The target is a DUF3168 domain-containing protein.

Target sequence: MTPVAEVAVEILPKIFPELVDSPFFGYIVPDRYKSLEEVPYFKIESVGDTNGSHGSNKYHTRSYRIQVMAFIDLNKTDIEDITDRLDRGLETADFFQVYGEDRPHSENEKIQVLTRQYTTTRRK

Starting minibinder sequence: QLEKLKRYTVEDEEGTTYTFLFDENGKLALAAVSISNDPDEEPSEFYVLSPEKFEKLLKGEADPEEVLENYPPKVKEKYLKIIEKILQ

Here is the predicted structure of the unmutated complex.
Amino acid sequence: MTPVAEVAVEILPKIFPELVDSPFFGYIVPDRYKSLEEVPYFKIESVGDTNGSHGSNKYHTRSYRIQVMAFIDLNKTDIEDITDRLDRGLETADFFQVYGEDRPHSENEKIQVLTRQYTTTRRK
Amino acid sequence: QLEKLKRYTVEDEEGTTYTFLFDENGKLALAAVSISNDPDEEPSEFYVLSPEKFEKLLKGEADPEEVLENYPPKVKEKYLKIIEKILQ
């Protein structure tokens, strides 16, 4: 199972059991869900991967970088709670945050877009 | 670190993956349908269903059109297909 699929099917549903009926998308969000009436949803995509460092280390591991975007209605959801749960939940699953920003949606200021990037290392 | 769940997967001829997660007591924790637009590529759409709703569908205790209302028609068909196969 890829890191993207693992986050979508196992990790995020455990963190947010109340959102399991919401869709989780990898790479492409269908046009139907880009409507602001279809929040919440998540978009998870790979940003890249790398082999381990070249120093004295062996190439037994592979490093993955993923991006998770959460689209949230500010009127219905405590954004601090969602953010805290996301950050802790991903860290517990060995996904370590390397980037984060929160911005209002360009088309609806009541919709917040939480963007986070994480790294994880897997043994090969 | 998250508790390790036991995973079972089934794949159909169209590249749809059906995933079932069970806790250590053998209780269903989650059902998922993963859709690939190309059978040679990894799934790109993931639709998760709570164990409570999945169990109600298995037992015939809920209207599939209500339980799966927010899912695309193609995903509704996939959930109903795997349920029918399980009940055989």

All structures and binding outcomes here are computed predictions, and none has been measured.

What does Q1N/S34G/L49A do to the starting design? Computed binding goes down sharply. Binder Gln1 only grazes target Thr92, as Ser34 does target Val9 and Leu49 does target Val20 and Asp21. The variant has no reliable placement, and such light contacts do not explain the drop. Glycine and alanine may weaken the strands that carry positions 34 and 49.

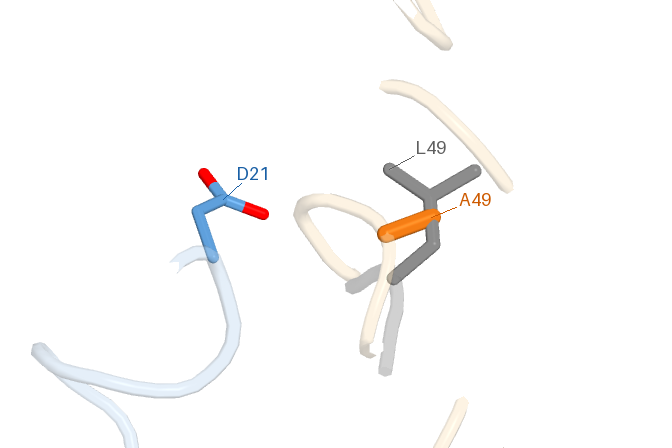
L49A laid onto the earlier pose near target Asp21, with the old side chain gray, the new one orange and the target blue. Throughout, dashed lines are the polar contacts of just the one model drawn; the text counts only contacts that most of the models share.

How does V48P/K53A fare? It scores far below the start. Binder Val48 rests against target Pro13, Val20 and Phe24, while Lys53 forms a salt bridge with target Asp21. Proline probably distorts the strand and alanine cannot pair with a charge, so either could explain why no dependable complex emerges.

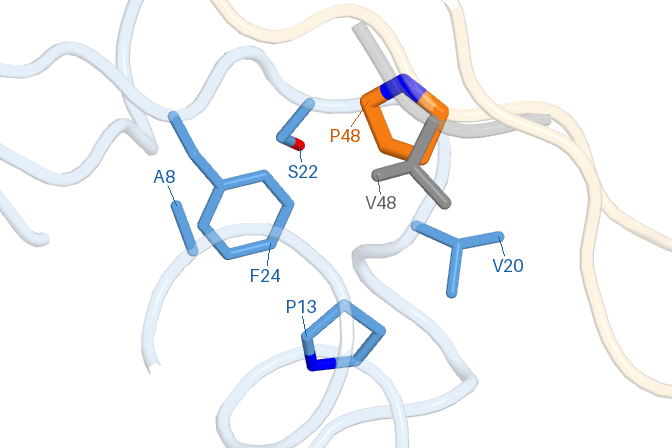
V48P laid onto the earlier pose, among target Pro13, Val20 and Phe24.

What about E3L/R7F? Predicted affinity falls steeply. In the starting binder, the Glu3 backbone hydrogen-bonds to target Lys14, and Arg7 touches target Met1 and pairs with target Glu10. Two charged side chains become hydrophobic, but with the variant's placement uncertain, neither can be singled out.

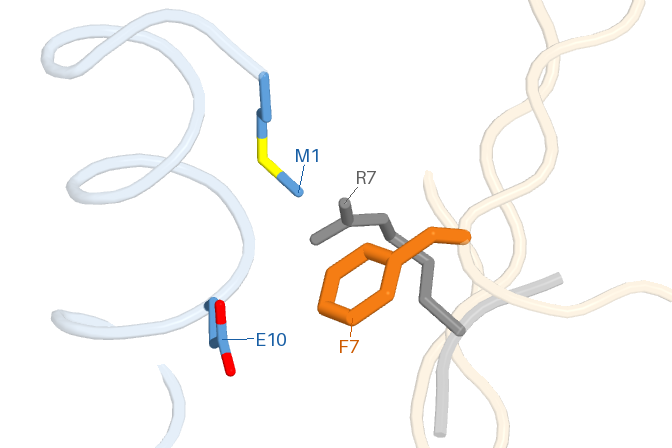
R7F beside target Met1 and Glu10.

Where does E45R/F46Y/Y71F land? It ranks lower than the start. Of these binder residues, only Phe46 is well engaged, lying against target Ala5, Ala8, Val9 and Gly26. An added hydroxyl may suit this nonpolar patch poorly, though there is no trustworthy pose to confirm it.

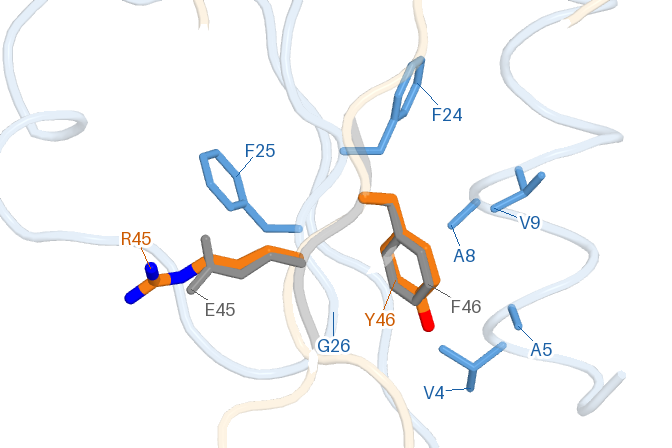
F46Y and E45R with target Ala5, Ala8, Val9 and Gly26.

What happens with S44L/L49K? The variant is a much poorer predicted binder. Binder Ser44 shares a backbone hydrogen bond with target Gly26, and Leu49 brushes target Val20 and Asp21. Both belong to the fourth strand, so the changes may disturb how it meets the target. No clear docking is found.

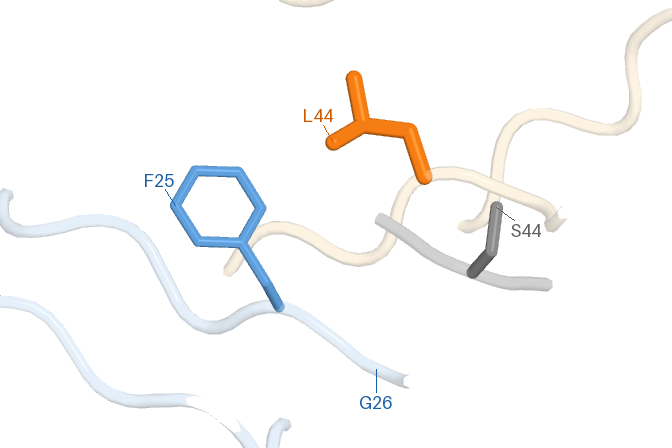
S44L laid onto the earlier pose, beside target Phe25 and Gly26.

How does Q1H/N70D compare? It scores below the start. Binder Gln1 lightly touches target Thr92, and Asn70 skims target Arg32 and Tyr33. The new complex is uncertain, and these marginal loop contacts offer no clear explanation.

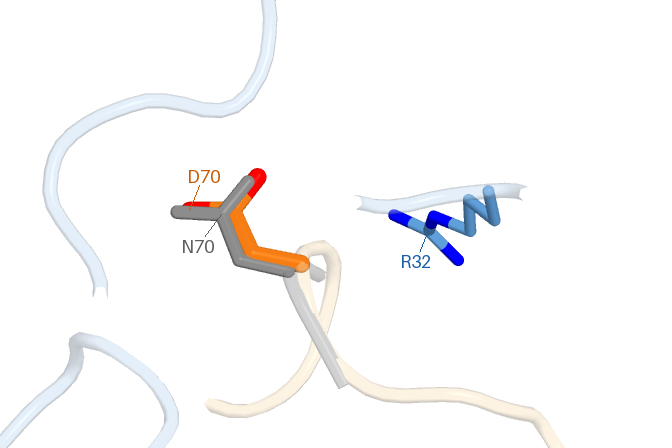
N70D laid onto the earlier pose, near target Arg32.

What comes of L30N/N70K? Predicted affinity rises, and this variant becomes the working design. Binder Leu30 lay against target Pro13 and Val20, whereas Asn30 just reaches target Val9 and Pro13. Lys70 has no steady partner, and the binder's opening loop loses contacts with target Ile11 and Lys14. The contacts do not explain the gain.

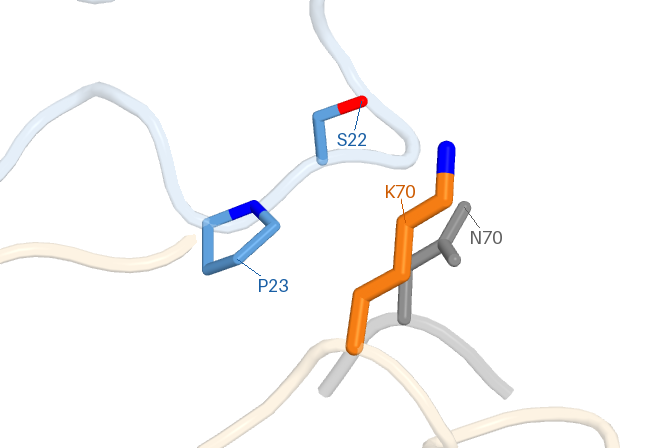
N70K with target Ser22 and Pro23.

What does R7E/F46L do on that background? Computed binding goes up, and both changes are kept. Binder Glu7 gives up arginine's salt bridge to target Glu10 and hydrogen-bonds to the backbone of target Met1. Leu46 loses phenylalanine's contacts with target Val4, Ala8 and Phe25, but keeps Ala5 and Val9, reaches Tyr27 and forms a backbone hydrogen bond with Gly26. The smaller side chain may let the strand settle closer, although either change could drive the gain.

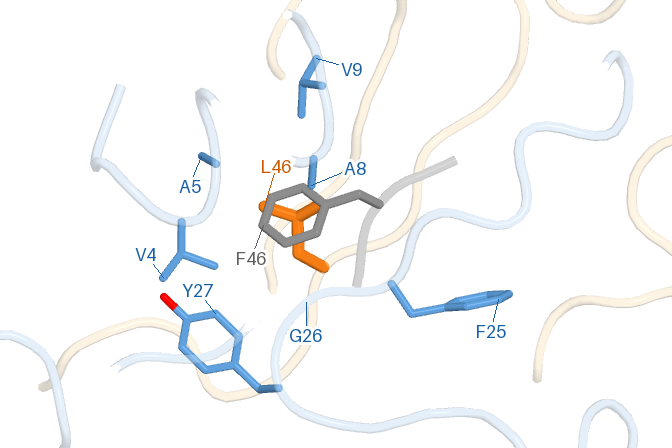
F46L among target Ala5, Val9, Gly26 and Tyr27.

And T9E/K81Q? It ranks higher and becomes the working design. Neither binder position had a steady target contact, and now Glu9 merely brushes target Met1 while Gln81 still has none. That leaves the result largely unexplained.

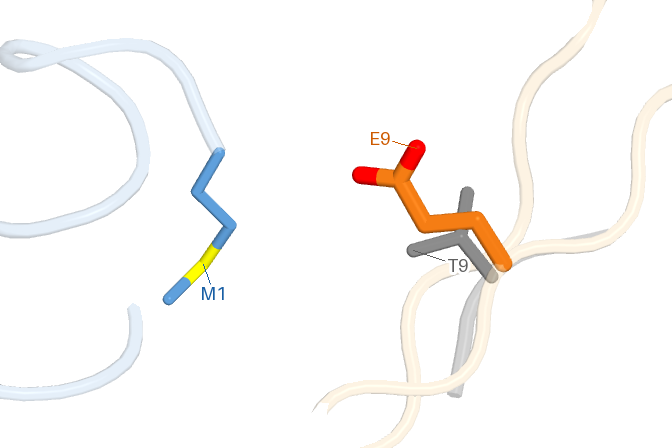
T9E next to target Met1.

How does L21F/E42D turn out? Predicted affinity falls a long way. Binder Leu21 nestles against target Met1, Val9 and Glu10, and Glu42 hydrogen-bonds to target Tyr27 and Ser46. The variant cannot be placed reliably. The ring may be too bulky, or aspartate too short to reach.

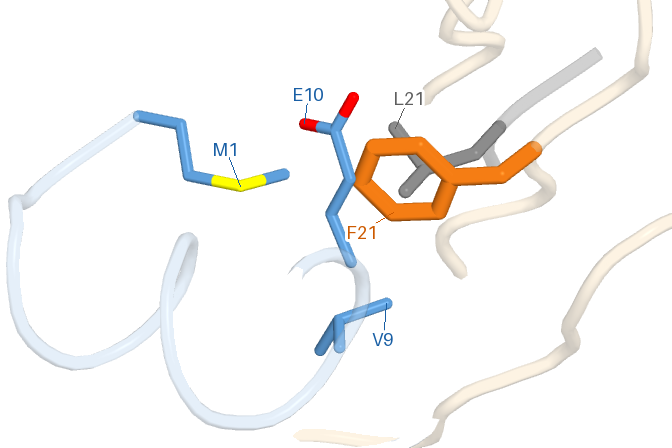
L21F with target Met1, Val9 and Glu10.

What is the effect of P51A/E69K? It scores above the working design and replaces it. Binder Glu69 only skimmed target Arg32, whereas Lys69 makes a backbone hydrogen bond with it. Position 51 has no steady contact before or after. Since lysine and arginine are both positive, a shift in the backbone seems a likelier cause than attraction between them.

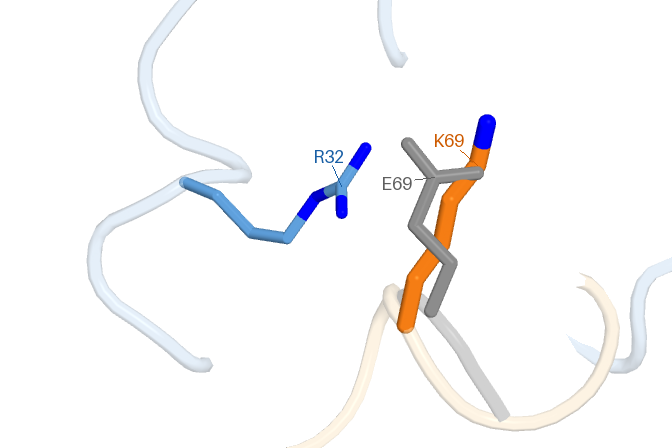
E69K beside target Arg32.

Where does E45Q/L49V/K53Y rank? Far lower than the working design. Binder Gln45 still lies on target Ile28, and Val49 still grazes target Ser22. Tyr53 hydrogen-bonds to target Asp21, but lysine's salt bridge is gone. Binder Val48 also leaves target Phe24, and Lys69 comes close to the like charge of target Arg32. The lost charge pair is one plausible cause.

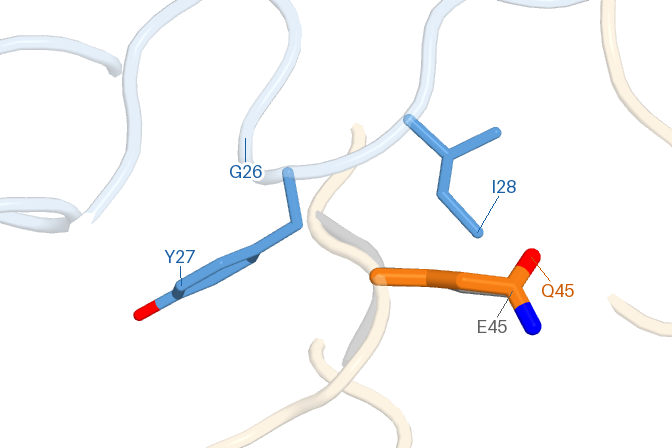
E45Q with target Gly26, Tyr27 and Ile28.

What about E45F/L46W/Y47H? Computed binding goes down heavily. These consecutive binder residues cover much of the site: Glu45 meets target Ile28, Leu46 the patch around target Ala5 and Gly26, and Tyr47 target Phe25 and Pro30. No convincing pose remains. Tryptophan may overfill the patch, though its neighbours change too.

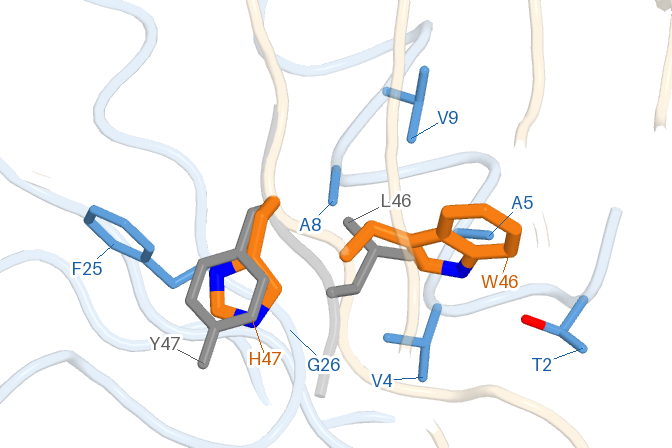
L46W and Y47H laid onto the earlier pose, with target Ala5, Val9, Phe25 and Gly26.

How does A32S/K70I fare? Predicted affinity is about level, so the working design stays. Binder Ser32 keeps alanine's contact with target Val9. Lys70 by now forms a salt bridge with target Asp21 and leans on target Arg32 and Tyr33, of which Ile70 retains only Tyr33. That bridge seems dispensable, perhaps because binder Pro73 compensates by meeting target Arg32.

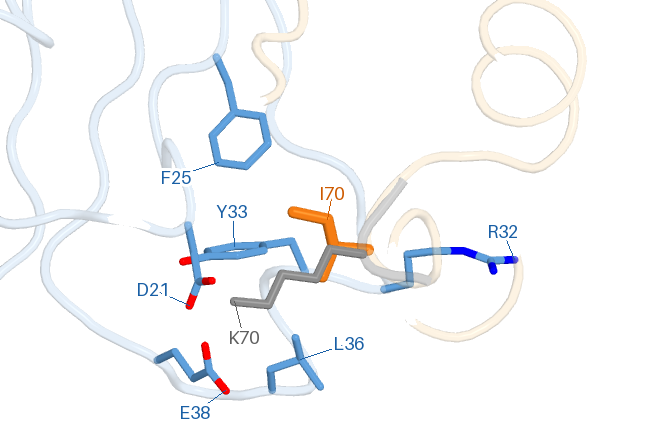
K70I with target Asp21, Arg32, Tyr33 and Glu38.

And A32I/K53L? This is a far poorer predicted binder. Binder Ile32 still touches target Val9, but Leu53 hardly reaches target Asp21 and cannot form lysine's salt bridge. Binder Leu5 also loses target Lys14, and Glu7 loses target Met1. The missing charge is again a suspect, as is extra bulk at position 32.

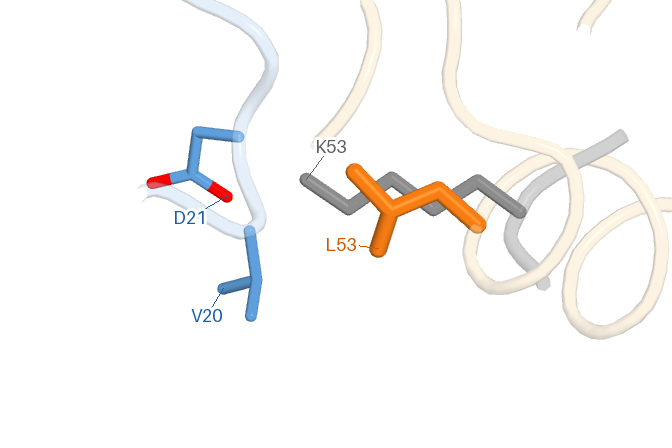
K53L near target Val20 and Asp21.

What happens with E9Q/L46R? It scores far below the working design. Binder Glu9 has only a glancing contact with target Met1, while Leu46 sits against target Ala5, Val9, Gly26 and Tyr27. Putting a long, charged side chain on this nonpolar surface is probably costly, though the variant gives no settled pose to inspect.

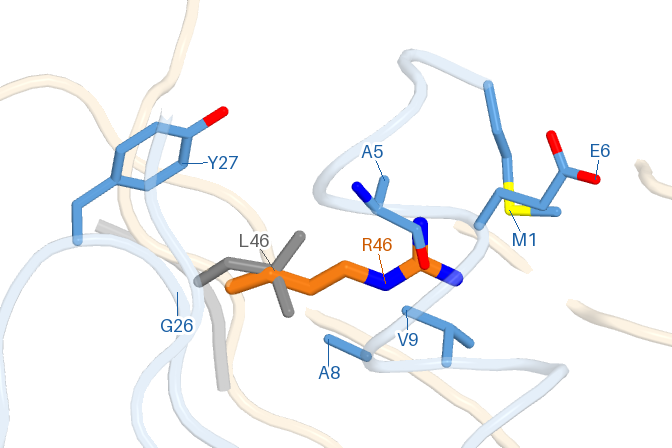
L46R laid onto the earlier pose, among target Ala5, Val9, Gly26 and Tyr27.

What does E7Y/V10E/T19I bring? Predicted affinity rises, and all three changes are carried forward. Binder Tyr7 keeps the hydrogen bond to the backbone of target Met1, Ile19 touches that residue as threonine did, and Glu9 now hydrogen-bonds to it too. Binder position 10 has no steady contact. Elsewhere, Leu46 gains target Val4 and Glu42 loses target Tyr27. A ring and a more hydrophobic neighbour may enclose the methionine better.

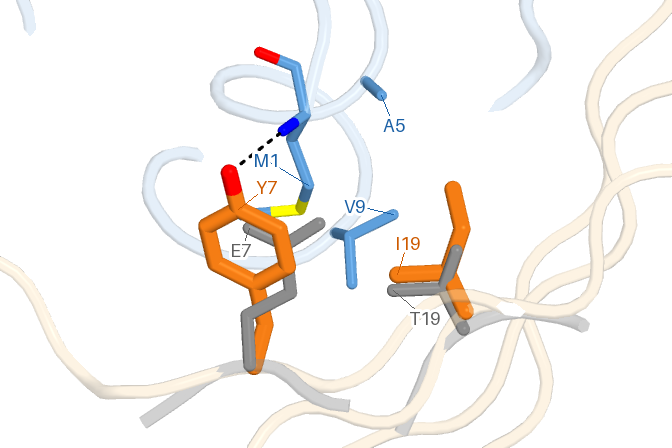
E7Y and T19I with target Met1, Ala5 and Val9.

How does L5R/Y47F compare? Computed binding goes down. Binder Leu5 lies along target Glu10 and Lys14, with a backbone hydrogen bond to the former, but Arg5 holds no steady contact. Neighbouring Lys4 loses its salt bridge to target Glu6. Phe47 preserves tyrosine's contacts with target Phe25 and Pro30, so the loop change looks the likelier cause.

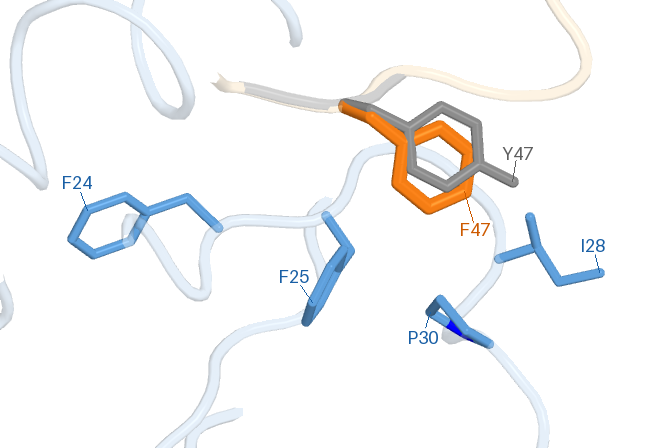
Y47F with target Phe25, Ile28 and Pro30.

What comes of Y7T/L21K? It ranks lower than the working design. Binder Thr7 touches target Met1 but drops the hydrogen bond. Lys21 gains a salt bridge to target Glu10 while giving up leucine's contact with target Val9. The new charge pair apparently does not repay those losses.

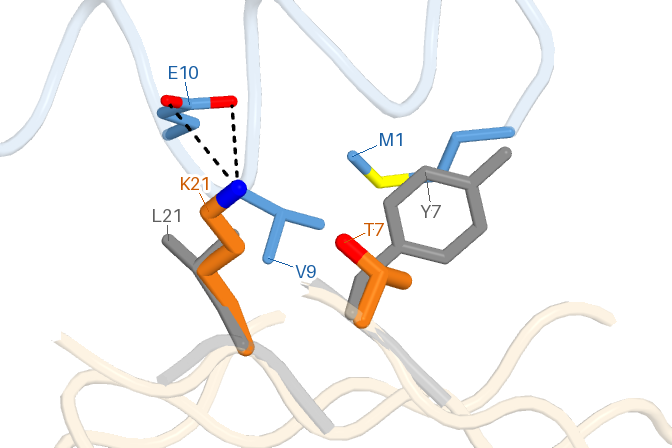
L21K and Y7T with target Met1, Val9 and Glu10.

The best design overall is the one reached with E7Y/V10E/T19I. It ranks far higher than the start, has a confidently predicted interface, and carries R7Y/T9E/V10E/T19I/L30N/F46L/P51A/E69K/N70K/K81Q.

Final sequence: QLEKLKYYEEEDEEGTTYIFLFDENGKLANAAVSISNDPDEEPSELYVLSAEKFEKLLKGEADPEEVLKKYPPKVKEKYLQIIEKILQ

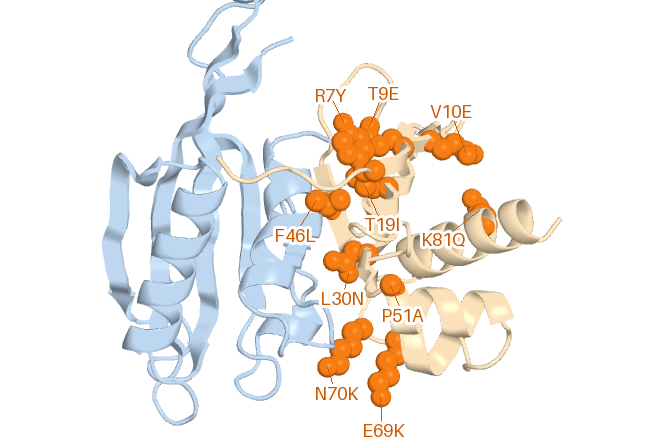
The whole final complex, with the target pale blue, the binder pale orange and the side chains that differ from the start as orange spheres.

For this target, the predictions favor an interface built on the binder's fourth strand. Leu46 covers target Val4, Ala5 and Tyr27 and pairs its backbone with target Gly26. Beside it, Glu45 lies on target Ile28, an aromatic ring at 47 meets target Phe25 and Pro30, and Val48 meets target Ala8, Val9 and Ser22. They also favor surrounding target Met1 with hydrogen bonds and nonpolar surface from binder Tyr7, Glu9 and Ile19, and keeping leucines at 5 and 21 against the target helix that bears Val9, Glu10 and Lys14. Asn30 adds a hydrogen bond to that helix's backbone. Among charges, they favor binder Lys53 opposite target Asp21, while Lys70 appears more replaceable.

Most lessons on what to avoid are inferences, because every variant combines changes. Predicted binding is poorer in variants with tyrosine, tryptophan or arginine at binder position 46, proline at 48, phenylalanine or lysine at 21, or arginine at 5, and in all that replace Glu45, Leu49 or Lys53. On the target's nonpolar patches, the predictions favor medium-sized hydrophobic side chains over added bulk or charge.